Biochemist: Which surface does this antibody Fv cover on its target, a putative LuxR-family transcriptional regulator from Legionella?

The target sequence: MGNNKPNRKQLAEIQALLSDIWIKQPISIDLHLSQQEKQCLYLSAQGKKFKEIANHLNVSQREISQYRQSILQKLKCKTINSAIIVGIRYGEIKAEDLLAAG

The starting Fv: VH: EVQLVESGGGLVQPKGSLKLSCATSGFTNDDAWMHWVRQAPGKDLEWVARIFDKDDDYATYYAASVKDRITISRDDSQSMLYLEMNSLRSEDTAMYYCVRRDTGSPYNRKEFWGQGTTLTVSS VL: EIQMTQTTSSLSASLGDRVTISCRASQDIYNNVNWYQQQPDGAVKLLIYYASDLASGVPSRFSGSGSGTDYSLTITNLEQEDIATYFCQQGYGLPYTFGGGTKLEIK

Computed backbone of the complex, before any changes:
Amino acid sequence: MGNNKPNRKQLAEIQALLSDIWIKQPISIDLHLSQQEKQCLYLSAQGKKFKEIANHLNVSQREISQYRQSILQKLKCKTINSAIIVGIRYGEIKAEDLLAAG
Amino acid sequence: EVQLVESGGGLVQPKGSLKLSCATSGFTNDDAWMHWVRQAPGKDLEWVARIFDKDDDYATYYAASVKDRITISRDDSQSMLYLEMNSLRSEDTAMYYCVRRDTGSPYNRKEFWGQGTTLTVSS
Amino acid sequence: EIQMTQTTSSLSASLGDRVTISCRASQDIYNNVNWYQQQPDGAVKLLIYYASDLASGVPSRFSGSGSGTDYSLTITNLEQEDIATYFCQQGYGLPYTFGGGTKLEIK
Repeated sequence: MGNNKPNRKQLAEIQALLSDIWIKQPISIDLHLSQQEKQCLYLSAQGKKFKEIANHLNVSQREISQYRQSILQKLKCKTINSAIIVGIRYGEIKAEDLLAAG
Repeated sequence: EVQLVESGGGLVQPKGSLKLSCATSGFTNDDAWMHWVRQAPGKDLEWVARIFDKDDDYATYYAASVKDRITISRDDSQSMLYLEMNSLRSEDTAMYYCVRRDTGSPYNRKEFWGQGTTLTVSS
Repeated sequence: EIQMTQTTSSLSASLGDRVTISCRASQDIYNNVNWYQQQPDGAVKLLIYYASDLASGVPSRFSGSGSGTDYSLTITNLEQEDIATYFCQQGYGLPYTFGGGTKLEIK
């Protein structure tokens, strides 16, 4: 009960939902994320704060803000949380990596 | 045209002190991290110190080999970077480079190195 | 502190060749690798940042690749001006550290 990781049934339901979204919705993004943008999105999905992400990428917090703005524009999202879901859908970040990190 | 010009190097005795300067010009803003990097004759490049820009309160970081003997500082109103060195040792003999890394955008990174200034600590 | 190892200290190649210079980190550095060119007169220029991104004004015949602990710089269509020493550098952890350099000579 104190385990935050989804059980096998929940994983199958999540995987099915992601597959269904992918099939039914057209992909409309213009450009793929850069490696730094992917890493920025991944660390955001792990709940890291701006300063932590900036330190990991060896950039200023101002530069992290620009990565996030570019991610939102490329994925056509208004929030980073939506961008995480869309990023998984397009394969820019992997859902299993987020689930394993817990 | 951008420029970084180091000065203040020379011959100094052990346990002496010296202050290196780097004059920057041609840059349109102060959104940059600044570094000192040194290279002893025939040796590898060695990072010495970093100073952040205004957005991070000019926070400083030093290599362990020079900590407590060296102070990095900057004066954005004069477009200057400094390295104050005390208690100099023979291993501090090197070419010292001023380095400016633009932090205004993470895309198309711009980083510039000066030509260097030589510090020689007599034996 | 993170060690950066360039096992090849020098190499010779002909004009027009393709050369690859390797760099290994002592731990994962998450693509925080820069590549620098140091001319014989001591002038230093950034070539590649974040493992594979080309720095402003650098010719496209330079490229970088790698991940984890293993990184490389590739130079194609080698030119006379490419005679230099090439350093990798990690920016992931303080202190920042450089590889030992690879001196490239023509012929």

Structural biologist: A polar patch of helices and a connecting loop, N58 to S60. All structures and binding effects here come from computation rather than measurement. Numbering is sequential along each chain; binder residues are marked VH or VL, and the rest are the target's.

Biochemist: Would VH W33F with VL N32R/G91P change predicted binding?

Structural biologist: Yes, it's far weaker, with no reliable pose. Originally VH W33, in CDR-H1, lies against the target's loop, while VL N32 hydrogen-bonds to H56's backbone and VL G91's backbone to N58. Proline cannot donate a backbone hydrogen bond, which may matter.

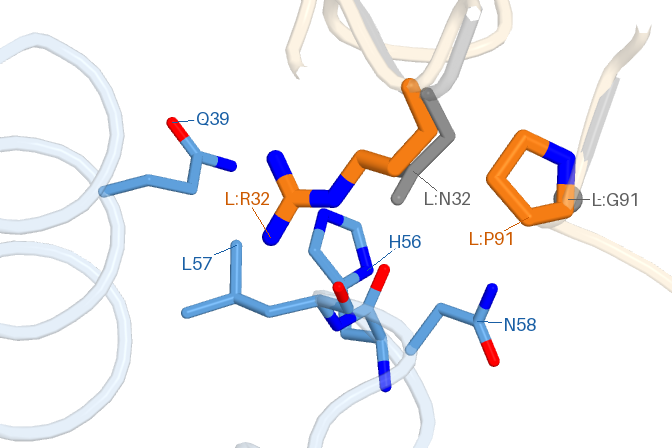
VL N32R/G91P overlaid on the earlier pose near H56 and N58, with old side chains gray, new ones orange and target residues blue. Only one of the repeated predictions is pictured each time, with dashes for its possible hydrogen bonds; the discussion ignores those that don't recur across predictions.

Biochemist: Does VH T103F with VL Y30L/G91K weaken or strengthen modelled binding?

Structural biologist: It weakens it greatly, leaving the placement uncertain. VH T103, in CDR-H3, normally hydrogen-bonds to R62, and VL Y30 rests on H56. Phenylalanine lacks threonine's hydroxyl, and lysine may crowd glycine's spot.

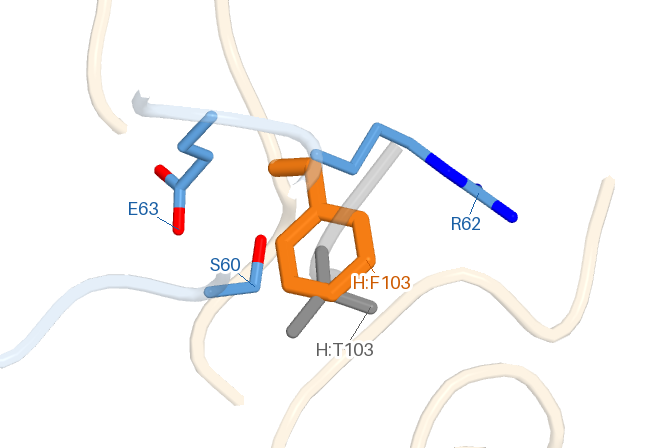
VH T103F beside S60, R62 and E63.

Biochemist: Is VH T103Q/Y107W with VL N31H predicted to bind more strongly?

Structural biologist: No, far more weakly, without a convincing pose. VL N31 only grazes Q35, but VH Y107 hydrogen-bonds to E37 and S70. Tryptophan lacks its hydroxyl, and glutamine may be too long beside R62.

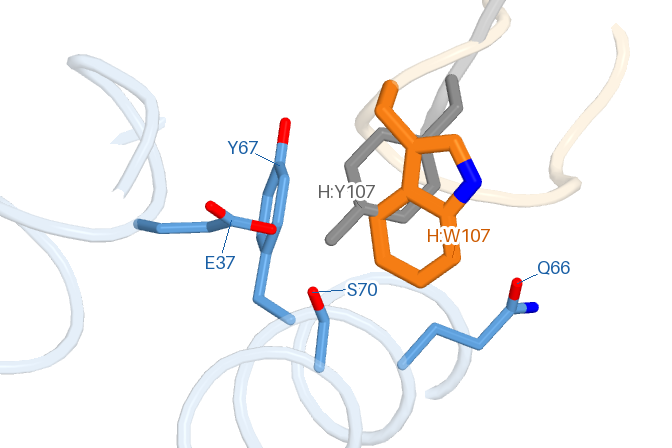
VH Y107W overlaid on the earlier pose near E37, Y67 and S70.

Biochemist: Does VH W33F/G104T help or hurt?

Structural biologist: It helps predicted binding and becomes the working design. The smaller ring keeps V59 and S60 but leaves N58, and VH T104 retains the backbone bond to Q66. In CDR-H2, VH D56 gains contacts with S60 and Q61, and VH D57 a salt bridge to K51. VH R101 loses its bond to N58, and VL D53 its bond to Q36. The interface seems to resettle, though neither mutation is isolated.

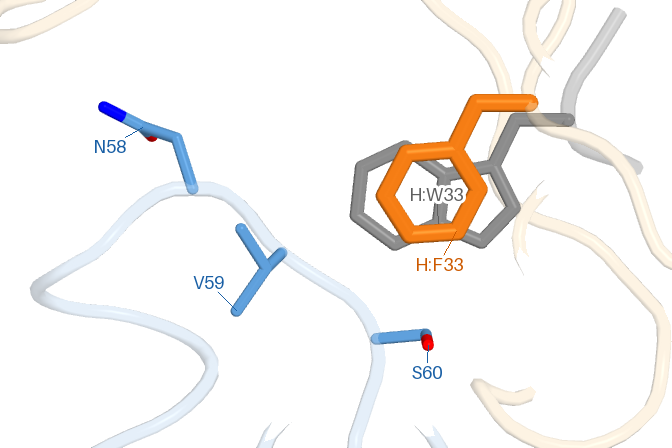
VH W33F beside N58, V59 and S60.

Biochemist: Would VH D102N with VL Y92I bind any differently?

Structural biologist: No, the prediction is essentially unchanged, so we keep the working design. Either residue at VH 102 just brushes E63. VL 92, in CDR-L3, bonds to N58 through its backbone, which isoleucine also supplies.

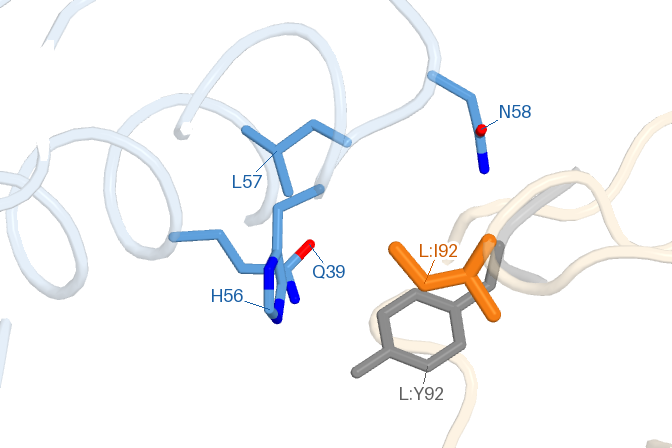
VL Y92I near H56 and N58.

Biochemist: Does VH D55S/R101A with VL L94Y strengthen or weaken binding?

Structural biologist: Predicted binding falls sharply, and no dependable pose emerges. VL L94 hardly reaches N58, but VH D55 pairs with R62 and VH R101 with E63. Removing both charges plausibly explains the loss.

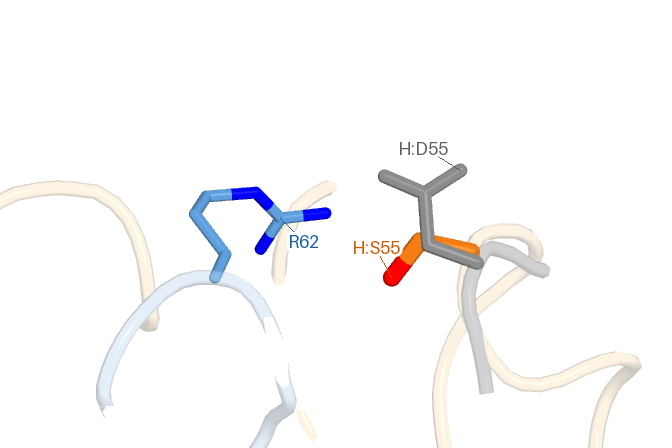
VH D55S overlaid on the earlier pose beside R62.

Biochemist: Is VL Y30H/N31Y/Y96T a stronger binder?

Structural biologist: No, it's predicted to be weaker. In CDR-L1, histidine hydrogen-bonds to Q39 but loses the backbone bond to Q36, while the new tyrosine still meets Q35. VL T96, perhaps too short, loses the ring's contact with N58. VH R101 regains its N58 bond, but VL Y92's goes, as does VL Y50's to Y67.

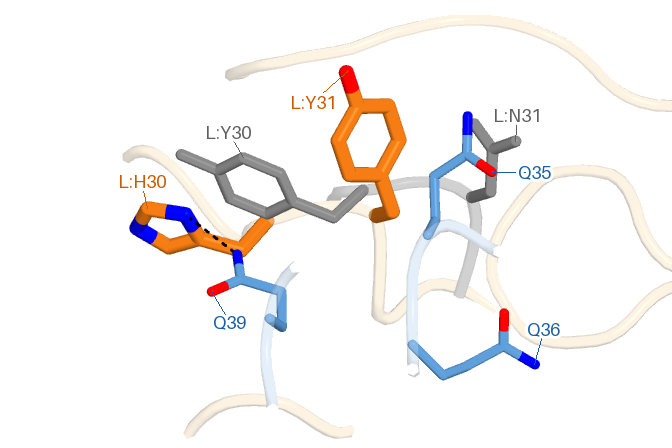
VL Y30H/N31Y near Q35, Q36 and Q39.

Biochemist: Does VH D102S/T104D with VL Y92R help or hurt?

Structural biologist: It helps, by prediction, and becomes the working design. VL R92 keeps the N58 bond and adds hydrogen bonds to H56's side chain and backbone, as suits a long donor. Framework VH Y61 gains a bond to N55. Contacts at VH 102 and 104 are unchanged, so arginine is the likeliest contributor, though not separately tested.

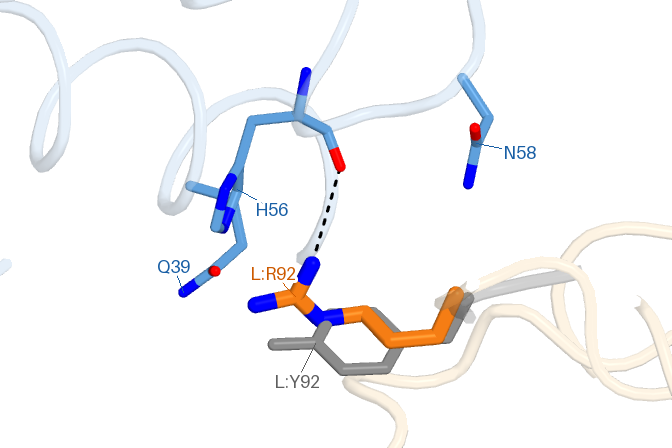
VL Y92R near Q39, H56 and N58.

Biochemist: Would VH N29F/D104T with VL Y30F alter binding?

Structural biologist: Yes, it's modelled as far weaker, with no settled pose. VH N29, in CDR-H1, has no steady target contact. The other two positions hydrogen-bond through their backbones, and phenylalanine keeps a ring for Q39, so the contacts don't explain this.

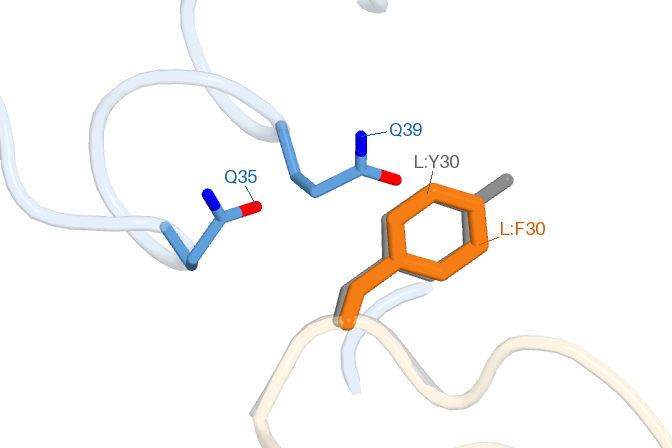
VL Y30F overlaid on the earlier pose near Q35 and Q39.

Biochemist: Does VH N29F/P106A weaken or strengthen binding?

Structural biologist: The prediction is much weaker, and the placement unreliable. VH P106 normally nestles against E63, Q66 and Y67. Either mutation could be responsible, although VH N29F now appears in both of these losses.

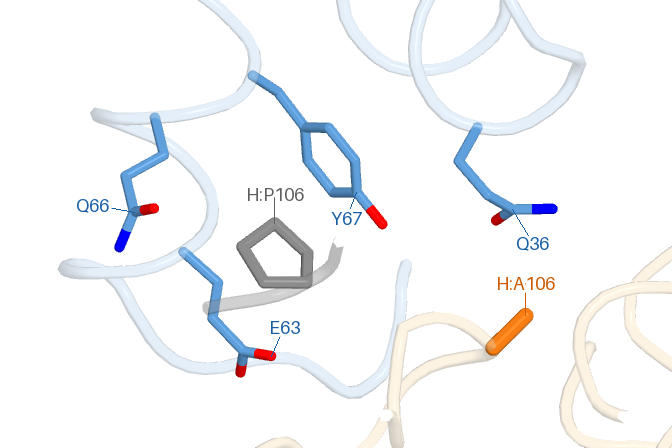
VH P106A overlaid on the earlier pose near E63, Q66 and Y67.

Biochemist: Is VH D56E/Y107E with VL Y50R a stronger binder?

Structural biologist: No, it's computed to be far weaker, with no trustworthy pose. Glutamate at VH 107 would put like charges together at E37. Lengthening VH D56 may spoil its bonds to Q61, and CDR-L2 loses the ring that meets Q36 and Y67.

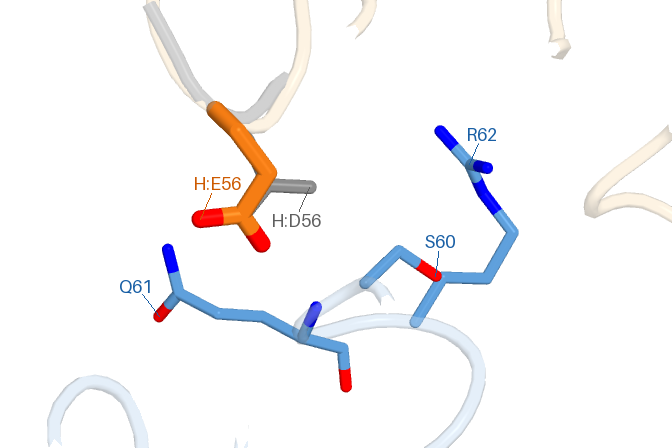
VH D56E overlaid on the earlier pose near S60, Q61 and R62.

Biochemist: Does VH R50N/D56A/D104N help or hurt?

Structural biologist: It hurts predicted binding badly, leaving the pose unresolved. VH R50, in CDR-H2, hydrogen-bonds to N58, which asparagine may not reach. Alanine has no carboxylate for Q61. The backbone bond from VH 104 seems less vulnerable.

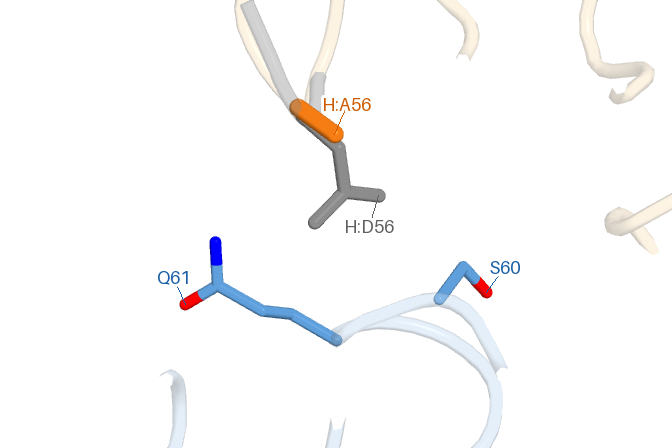
VH D56A overlaid on the earlier pose near S60 and Q61.

Biochemist: Would VH D104T/P106A with VL Y30F bind any differently?

Structural biologist: No, it's predicted to bind about as well, and isn't carried forward. Threonine and phenylalanine preserve the old contacts; alanine keeps proline's and adds a backbone bond to Q66. Their tolerance here implicates VH N29F in the earlier losses, perhaps through a distorted CDR-H1.

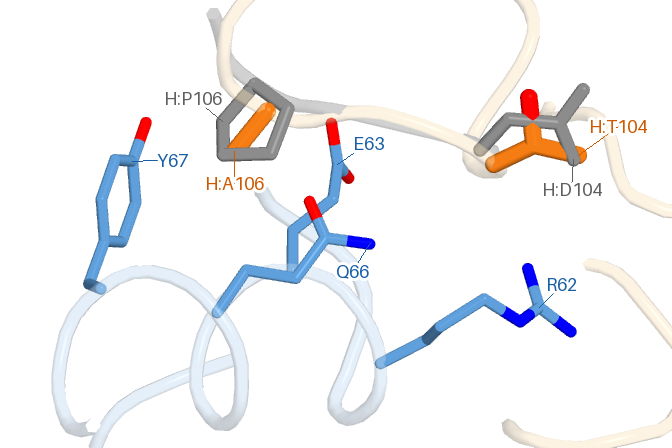
VH D104T/P106A near E63, Q66 and Y67.

Biochemist: Does VH F33Y/R101P with VL Y96L strengthen or weaken binding?

Structural biologist: It's predicted to weaken it greatly, with no clear pose. Proline removes the salt bridge to E63 and may bend CDR-H3. A hydroxyl joins the ring against V59 and S60, and the ring against N58 disappears; their effects can't be separated.

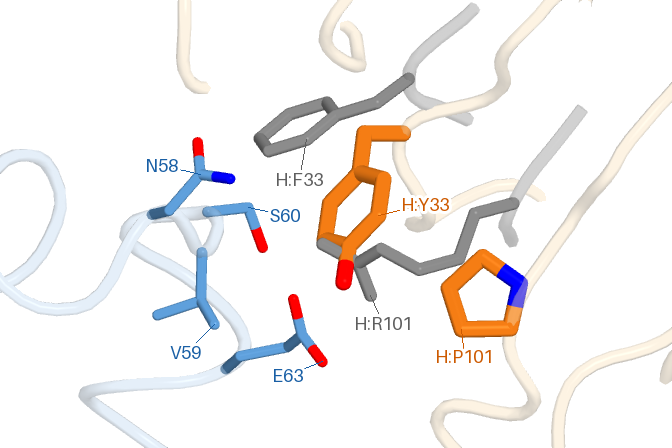
VH F33Y/R101P overlaid on the earlier pose near V59, S60 and E63.

Biochemist: Is VL Y30L/Y50F/G91N a stronger binder?

Structural biologist: No, weaker in the model. Leucine scarcely reaches Q39 and loses the Q36 bond. Phenylalanine still meets Q36 but has no hydroxyl for Y67, and asparagine loses glycine's backbone bond to N58. Contacts with N55 and Q35 also go.

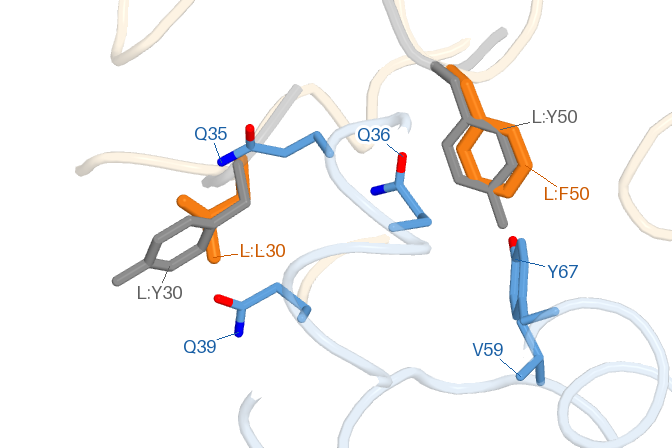
VL Y30L/Y50F near Q36, Q39 and Y67.

Biochemist: Which design comes out best?

Structural biologist: VH W33F/D102S/G104D with VL Y92R, predicted to bind far better than the start, with a confidently modelled interface.

Its sequence: VH: EVQLVESGGGLVQPKGSLKLSCATSGFTNDDAFMHWVRQAPGKDLEWVARIFDKDDDYATYYAASVKDRITISRDDSQSMLYLEMNSLRSEDTAMYYCVRRSTDSPYNRKEFWGQGTTLTVSS VL: EIQMTQTTSSLSASLGDRVTISCRASQDIYNNVNWYQQQPDGAVKLLIYYASDLASGVPSRFSGSGSGTDYSLTITNLEQEDIATYFCQQGRGLPYTFGGGTKLEIK

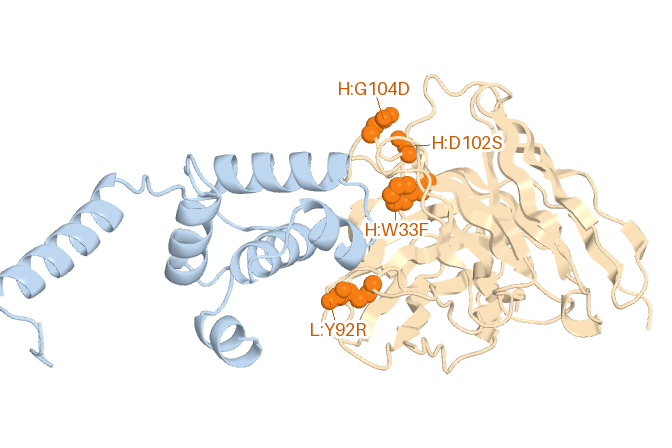
The final complex, with the target pale blue, the binder pale orange and changed side chains as orange spheres.

Biochemist: So what does this target want?

Structural biologist: The predictions favor matched charges: aspartates at VH 31, 53 and 55 around R62, VH D57 for K51, and VH R101 for E63. They favor hydrogen bonds from VH D56 to Q61, VH T103 to R62, VH R50 and VL G91 to N58, and probably VL R92 to H56. Rings suit VH 33 and VL 30 and 96, with tyrosine specifically at VH 107 and VL 50, where hydroxyls can bond. VH 102, 104 and 106 tolerate some change.

Since mutations came in groups, the cautions are inferences: avoid phenylalanine at VH 29, added bulk at VL 91 or VH 103, resizing VH D56, an acid facing E37, and removing the salt bridges.